Designing a nanobody against a Bacillota peptidase A2 domain

This site on a peptidase A2 domain-containing protein from Bacillota posed a mixed chemical problem. Acidic side chains and polar backbone groups lay among tyrosines and aliphatic residues, so a binder had to cover greasy surface without leaving buried polar groups unpartnered.

Target sequence: MKIEYREGLLFTSVDLVYQGRRKKINNIVIDTGASETIISSDIVEDLDIFADPNDKIVSYYGVGGSIHNAFVKTIDEIKIGESKIKKAELDFGLIDINGEINGLLGLDILIDTEVIIDLKNMILKF

Starting nanobody (VHH, 123 residues): QWQLVESGGGLVQAGGSLRLSCTASGFTSSGSKMGWYRQTAGNEREWVAFIEDETDIEYADSVKGRFTISRDNAKNTVYLQMNSLKPEDTAVYYCAARRPLNWGGNIIWKFYWGQGTPVTVSS

The complexes were modelled and the binding outcomes predicted from them, so nothing here was measured. Numbering is sequential along each chain rather than by an antibody scheme. Each round mutated the best design so far, called the template. The starting nanobody could not be placed reliably on the target.

1. F111Q, in the binder's CDR3 loop, was evaluated for its effect on binding, and the prediction was neutral. Neither the aromatic ring nor the amide gave a dependable pose, and the template kept Phe111.

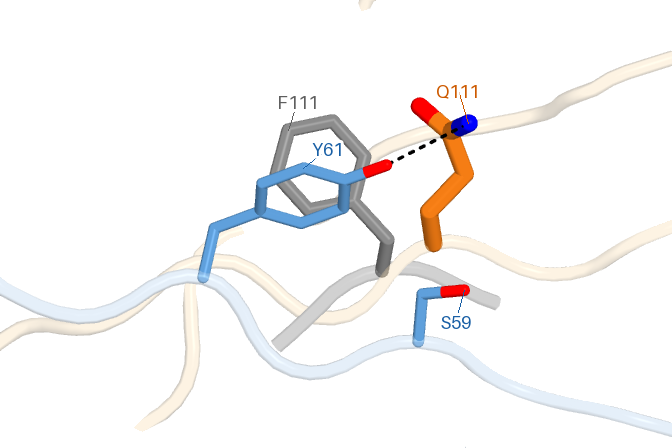
F111Q beside target Ser59 and Tyr61, with the old side chain gray, the new one orange and target residues blue. Each close-up shows one of several predicted models, with close polar atoms joined by dashes; the text follows the consensus of the predictions, so the two can differ.

2. Against the template, R99H in CDR3 likely tied on predicted binding. A long cation became a shorter, mostly neutral ring, but the pose remained uncertain and Arg99 stayed.

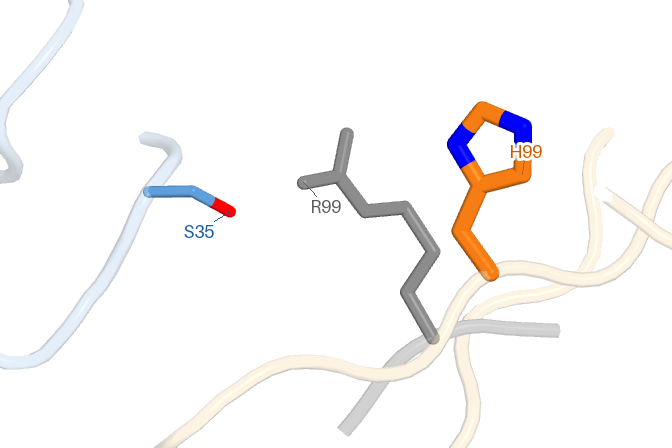
R99H with target Ser35.

3. The predicted affinity with K110L, also in CDR3, trailed that of the template. Leucine removed a positive charge, though neither model was reliable enough to show what that charge had been doing.

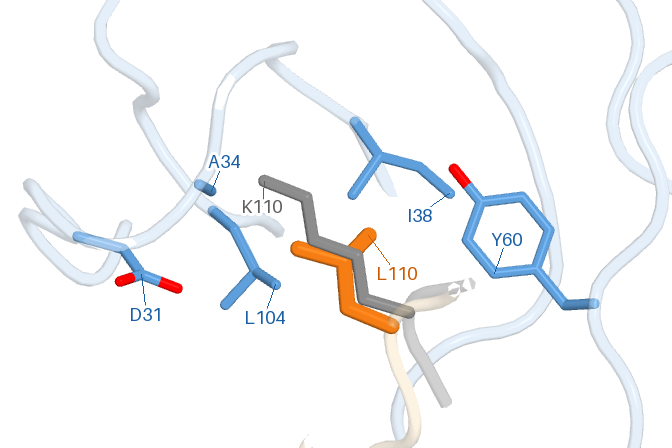
K110L, with the old binder laid onto the new pose, near target Asp31, Ala34, Ile38, Tyr60 and Leu104.

4. For the CDR3 mutation W109L, the computed binding call was unchanged. Losing the large indole made no evident difference while the binder lacked a settled position, and Trp109 was retained.

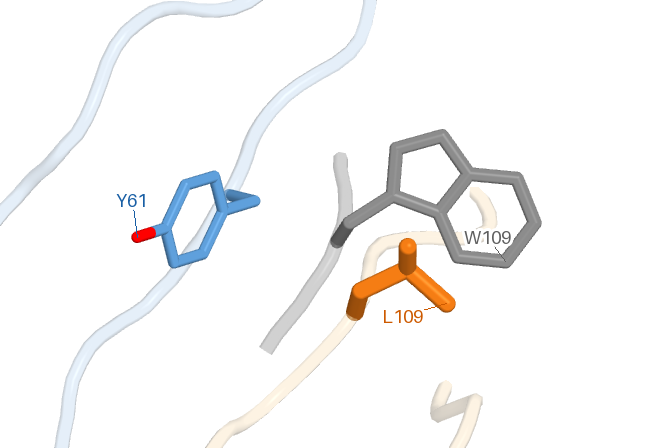
W109L with target Tyr61.

5. K110Q was evaluated next, and the predicted effect on binding was unfavorable. Glutamine preserved polarity and much of lysine's reach, which suggested that these were insufficient. No trustworthy contacts were available to check this.

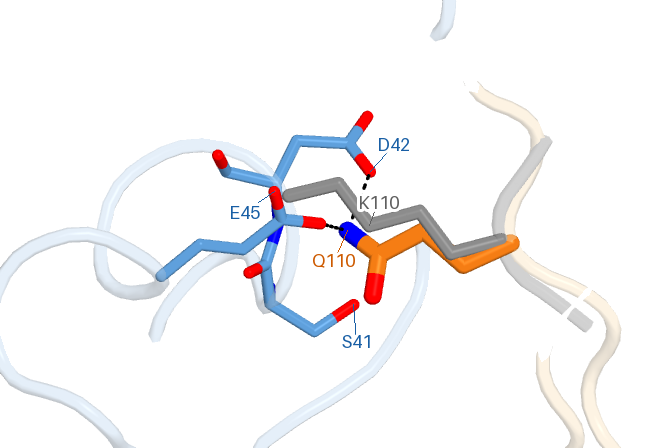
K110Q, with the old binder laid onto the new pose, near target Ser41, Asp42 and Glu45.

6. Against the template, K110Y likely lost on predicted binding, again without a clear pose. Aliphatic, amide and aromatic replacements had all fared worse, so lysine's charge plausibly mattered. Lys110 stayed.

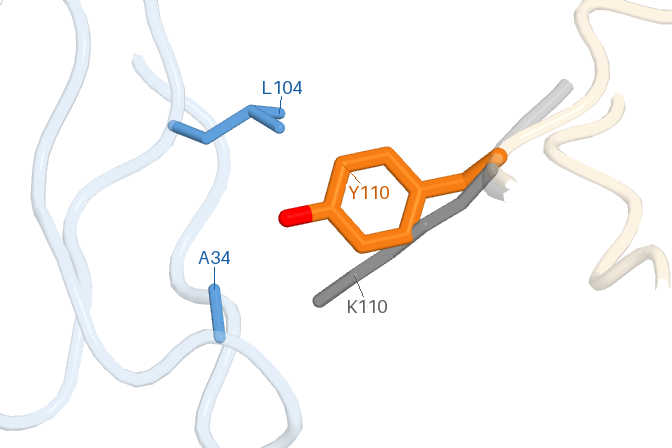
K110Y, with the old binder laid onto the new pose, near target Ala34 and Leu104.

7. The modelled affinity with Y112K, at the end of CDR3, fell below the template's. A flexible cation replaced a phenol, but the uncertain poses offered no structural explanation.

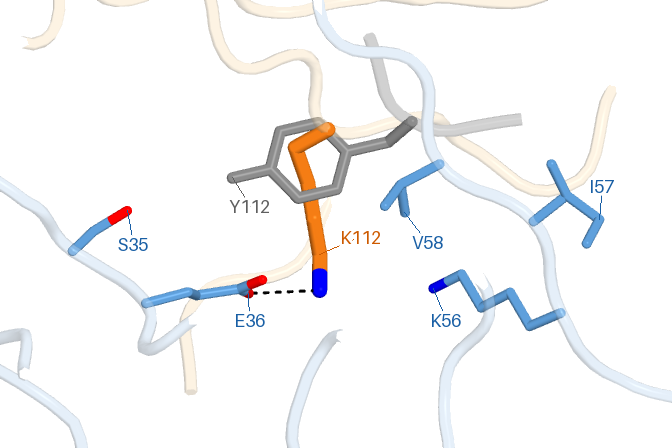
Y112K with target Ser35, Glu36, Lys56, Ile57 and Val58.

8. For Y112I, predicted binding was weakened relative to the template. The pose was still unresolved. Since neither lysine nor isoleucine could stand in, Tyr112 may have contributed through its ring, its hydroxyl or both, and it was kept.

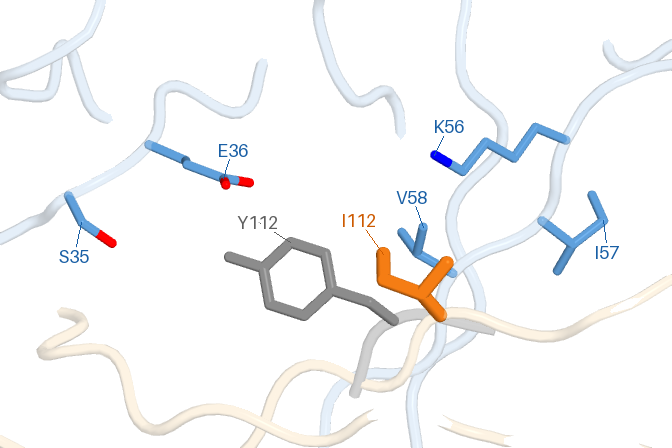
Y112I with target Ser35, Glu36, Lys56, Ile57 and Val58.

9. L101D in CDR3 was evaluated, and the predicted effect on binding was favorable. For the first time the binder took a well-defined position. Its Asp101 rested against target Ala34 and hydrogen-bonded to both the backbone and the side chain of target Ser35. A short carboxylate can accept hydrogen bonds from a backbone NH and a nearby hydroxyl, which leucine cannot, and this probably helped anchor the loop. The mutant became the template.

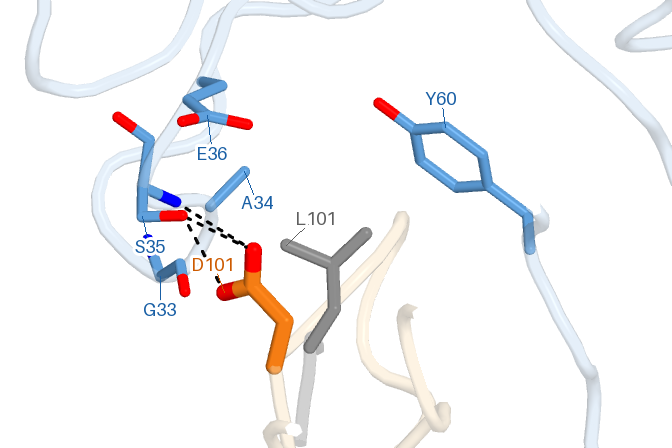
L101D with target Gly33, Ala34, Ser35, Glu36 and Tyr60.

10. Against the new template, G105H in CDR3 likely lost heavily on predicted binding. Binder Gly105 had only grazed target Asp31, yet histidine left no dependable pose. That slight contact did not explain the drop, so the loop may have needed glycine's small size or backbone freedom. Gly105 stayed.

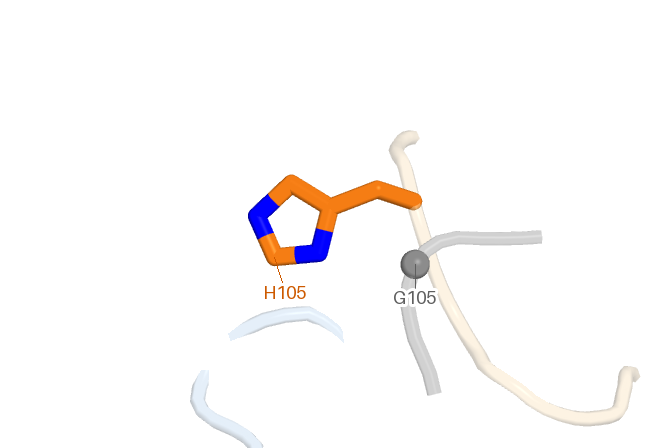
G105H, with no target residue close enough to be drawn.

11. The predicted affinity with I108W and Y112H together, both in CDR3, trailed the template's by a wide margin. Binder Ile108 had lain against target Tyr60, Tyr61 and Gly62. Binder Tyr112 had hydrogen-bonded to target Glu36 while touching both it and Val58. The double mutant could not be placed reliably and was dropped, with neither mutation singled out by this round.

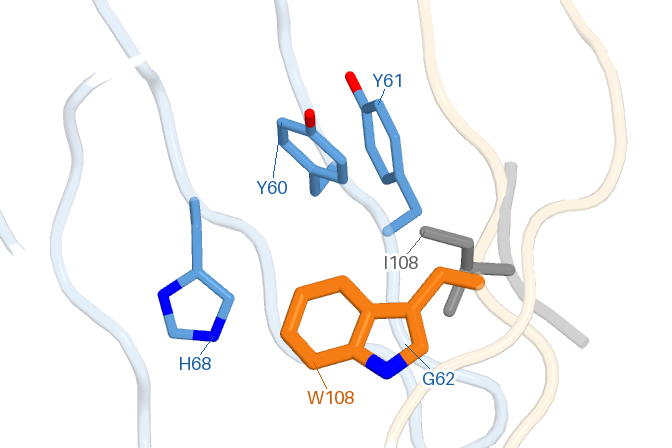
I108W from the double mutant, with target Tyr60, Tyr61, Gly62 and His68.

12. For I108W alone, computed binding was greatly weakened. Even with binder Tyr112 intact, tryptophan was enough to unsettle the pose. The indole was probably too bulky for the space isoleucine had occupied along target Tyr60 to Gly62, and the template stood.

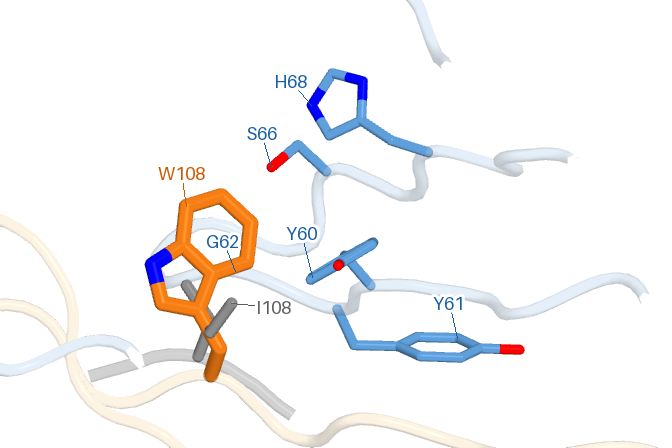
I108W with target Tyr60, Tyr61, Gly62, Ser66 and His68.

13. D101Q and I108F were evaluated together, and the binding prediction was strongly unfavorable. No reliable pose remained. The longer, neutral glutamine may have disrupted aspartate's hydrogen bonds to target Ser35, or phenylalanine may have fitted poorly against target Tyr60 to Gly62. The effects could not be separated, and both mutations were discarded.

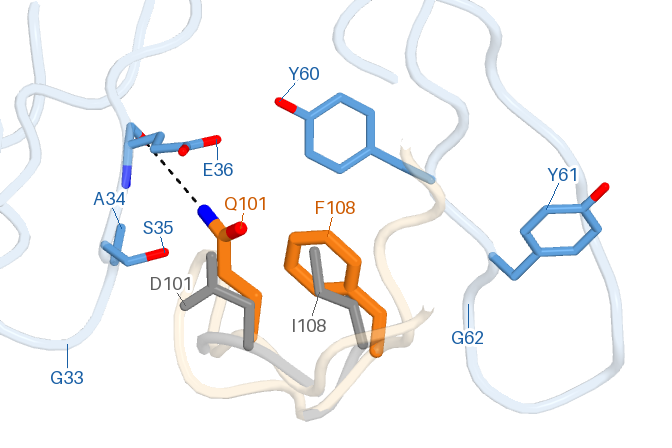
D101Q and I108F with target Gly33 to Glu36 and Tyr60 to Gly62.

14. Against the template, G104L with F111Q, both in CDR3, likely won on predicted binding by a large margin. Binder Leu104 kept glycine's backbone hydrogen bond to target Asp31 and added packing against target Val29, Asp31 and Leu104. Binder Gln111, like phenylalanine, paired backbones with target Ser59 and touched target Tyr61. Elsewhere, binder Trp103 left target Ile95, binder Ile108 left target Tyr61, and binder Lys110 lost its hydrogen bond to target Tyr60. Covering a hydrophobic patch plausibly outweighed these losses, although G104L was never tested alone. Both mutations entered the template.

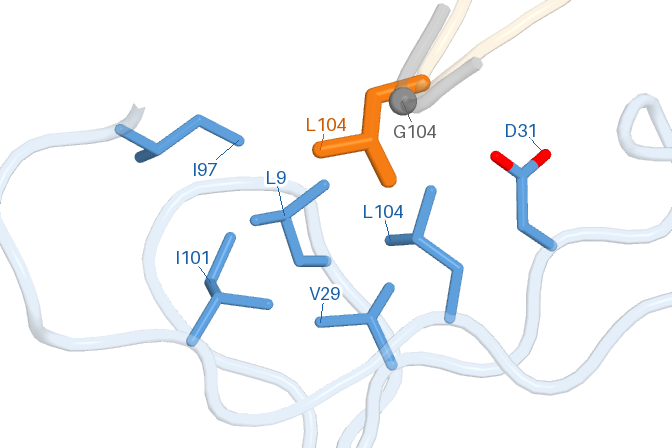
G104L with target Leu9, Val29, Asp31, Ile97, Ile101 and Leu104.

15. The expected affinity with L104I fell far short of the template's. Isoleucine kept the backbone hydrogen bond to target Asp31 and the contacts with target Val29 and Leu104, but traded packing on Asp31 for target Leu9. Binder Trp2, Asp101 and Ile108 also lost their packing against target Ile57, Ser35 and Tyr60, respectively. Branching closer to the backbone may have shifted the loop, even though the two side chains are isomers. Leucine stayed.

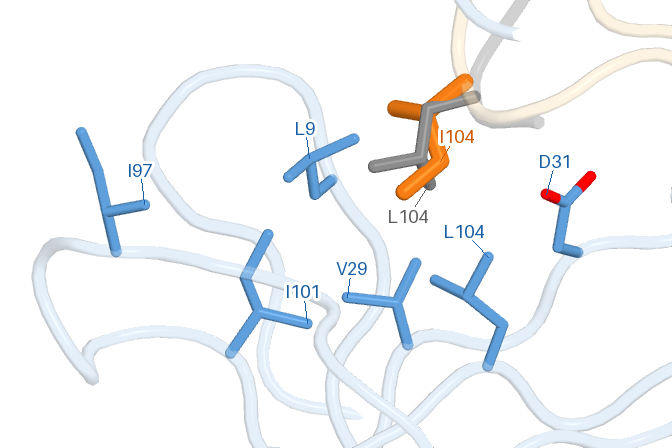
L104I with target Leu9, Val29, Asp31, Ile97, Ile101 and Leu104.

16. For W103M in CDR3, predicted binding improved on the template. Tryptophan had touched target Ile38, Tyr60 and Leu104, whereas methionine reached only the last two. Binder Asn102 lost its backbone pairing with target Ala34, and binder Trp2 and Leu104 stopped packing against target Ile57 and Asp31, respectively. These losses did not explain the gain, though a slimmer, flexible side chain may have fitted with less strain. Met103 was carried forward.

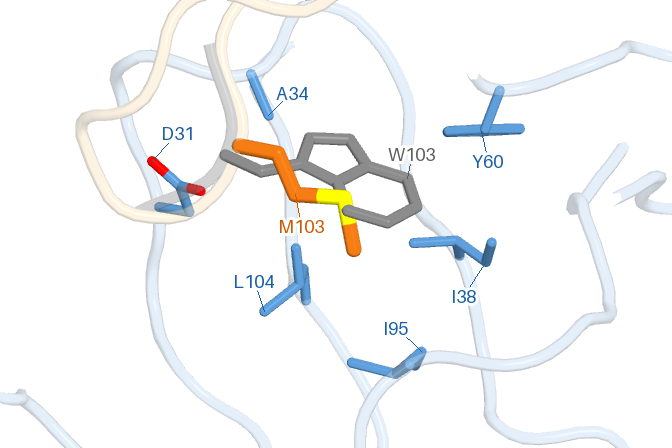
W103M with target Asp31, Ala34, Ile38, Tyr60, Ile95 and Leu104.

17. Against that template, I107P in CDR3 likely won on predicted binding. Isoleucine had only brushed target Val63, while proline sat against it. Proline also restricts the backbone, so it may have helped hold the loop in its bound shape. The mutation was kept.

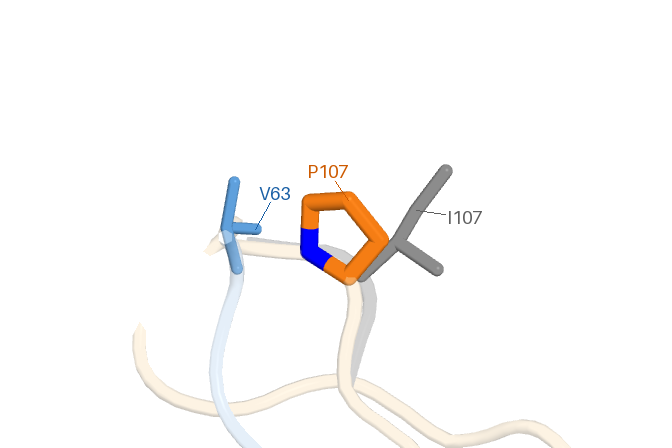
I107P with target Val63.

The best design carried L101D, W103M, G104L, I107P and F111Q. Its predicted binding was far better than the starting nanobody's, and its interface was modelled with confidence.

Final sequence: QWQLVESGGGLVQAGGSLRLSCTASGFTSSGSKMGWYRQTAGNEREWVAFIEDETDIEYADSVKGRFTISRDNAKNTVYLQMNSLKPEDTAVYYCAARRPDNMLGNPIWKQYWGQGTPVTVSS

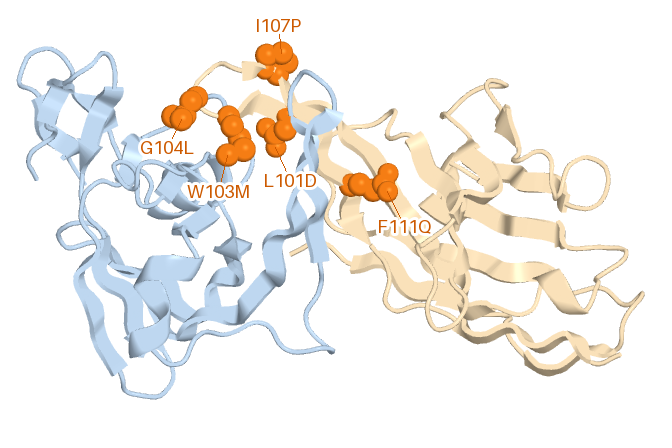
The final complex, with the target pale blue, the binder pale orange and side chains that differ from the start as orange spheres.

The predictions favored a binder that paired with the target's strand. Binder Trp109, Gln111 and framework Trp113 made backbone hydrogen bonds with target Tyr61, Ser59 and Ile57, respectively. Between them, binder Lys110 formed a salt bridge with target Glu36, binder Tyr112 hydrogen-bonded to the same carboxylate, and both lay against target Val58. Those contacts suggested why a cation at 110 and a phenol at 112 were preferred, although the single replacements were tested before a pose emerged. Framework Gln1 added a contact with target Glu89, and framework Trp2 with target Lys56 and Val58.

Earlier in CDR3, the models favored a short hydrogen-bond acceptor, Asp101, facing target Ser35. They also favored hydrophobic residues of particular shapes: flexible methionine at 103 against target Tyr60 and Leu104, leucine at 104 over target Val29 and Leu104, proline at 107 on target Val63, and isoleucine at 108 on target Tyr60. They argued against β-branched isoleucine at binder position 104, histidine in place of Gly105, tryptophan at 108, and giving up Lys110 or Tyr112.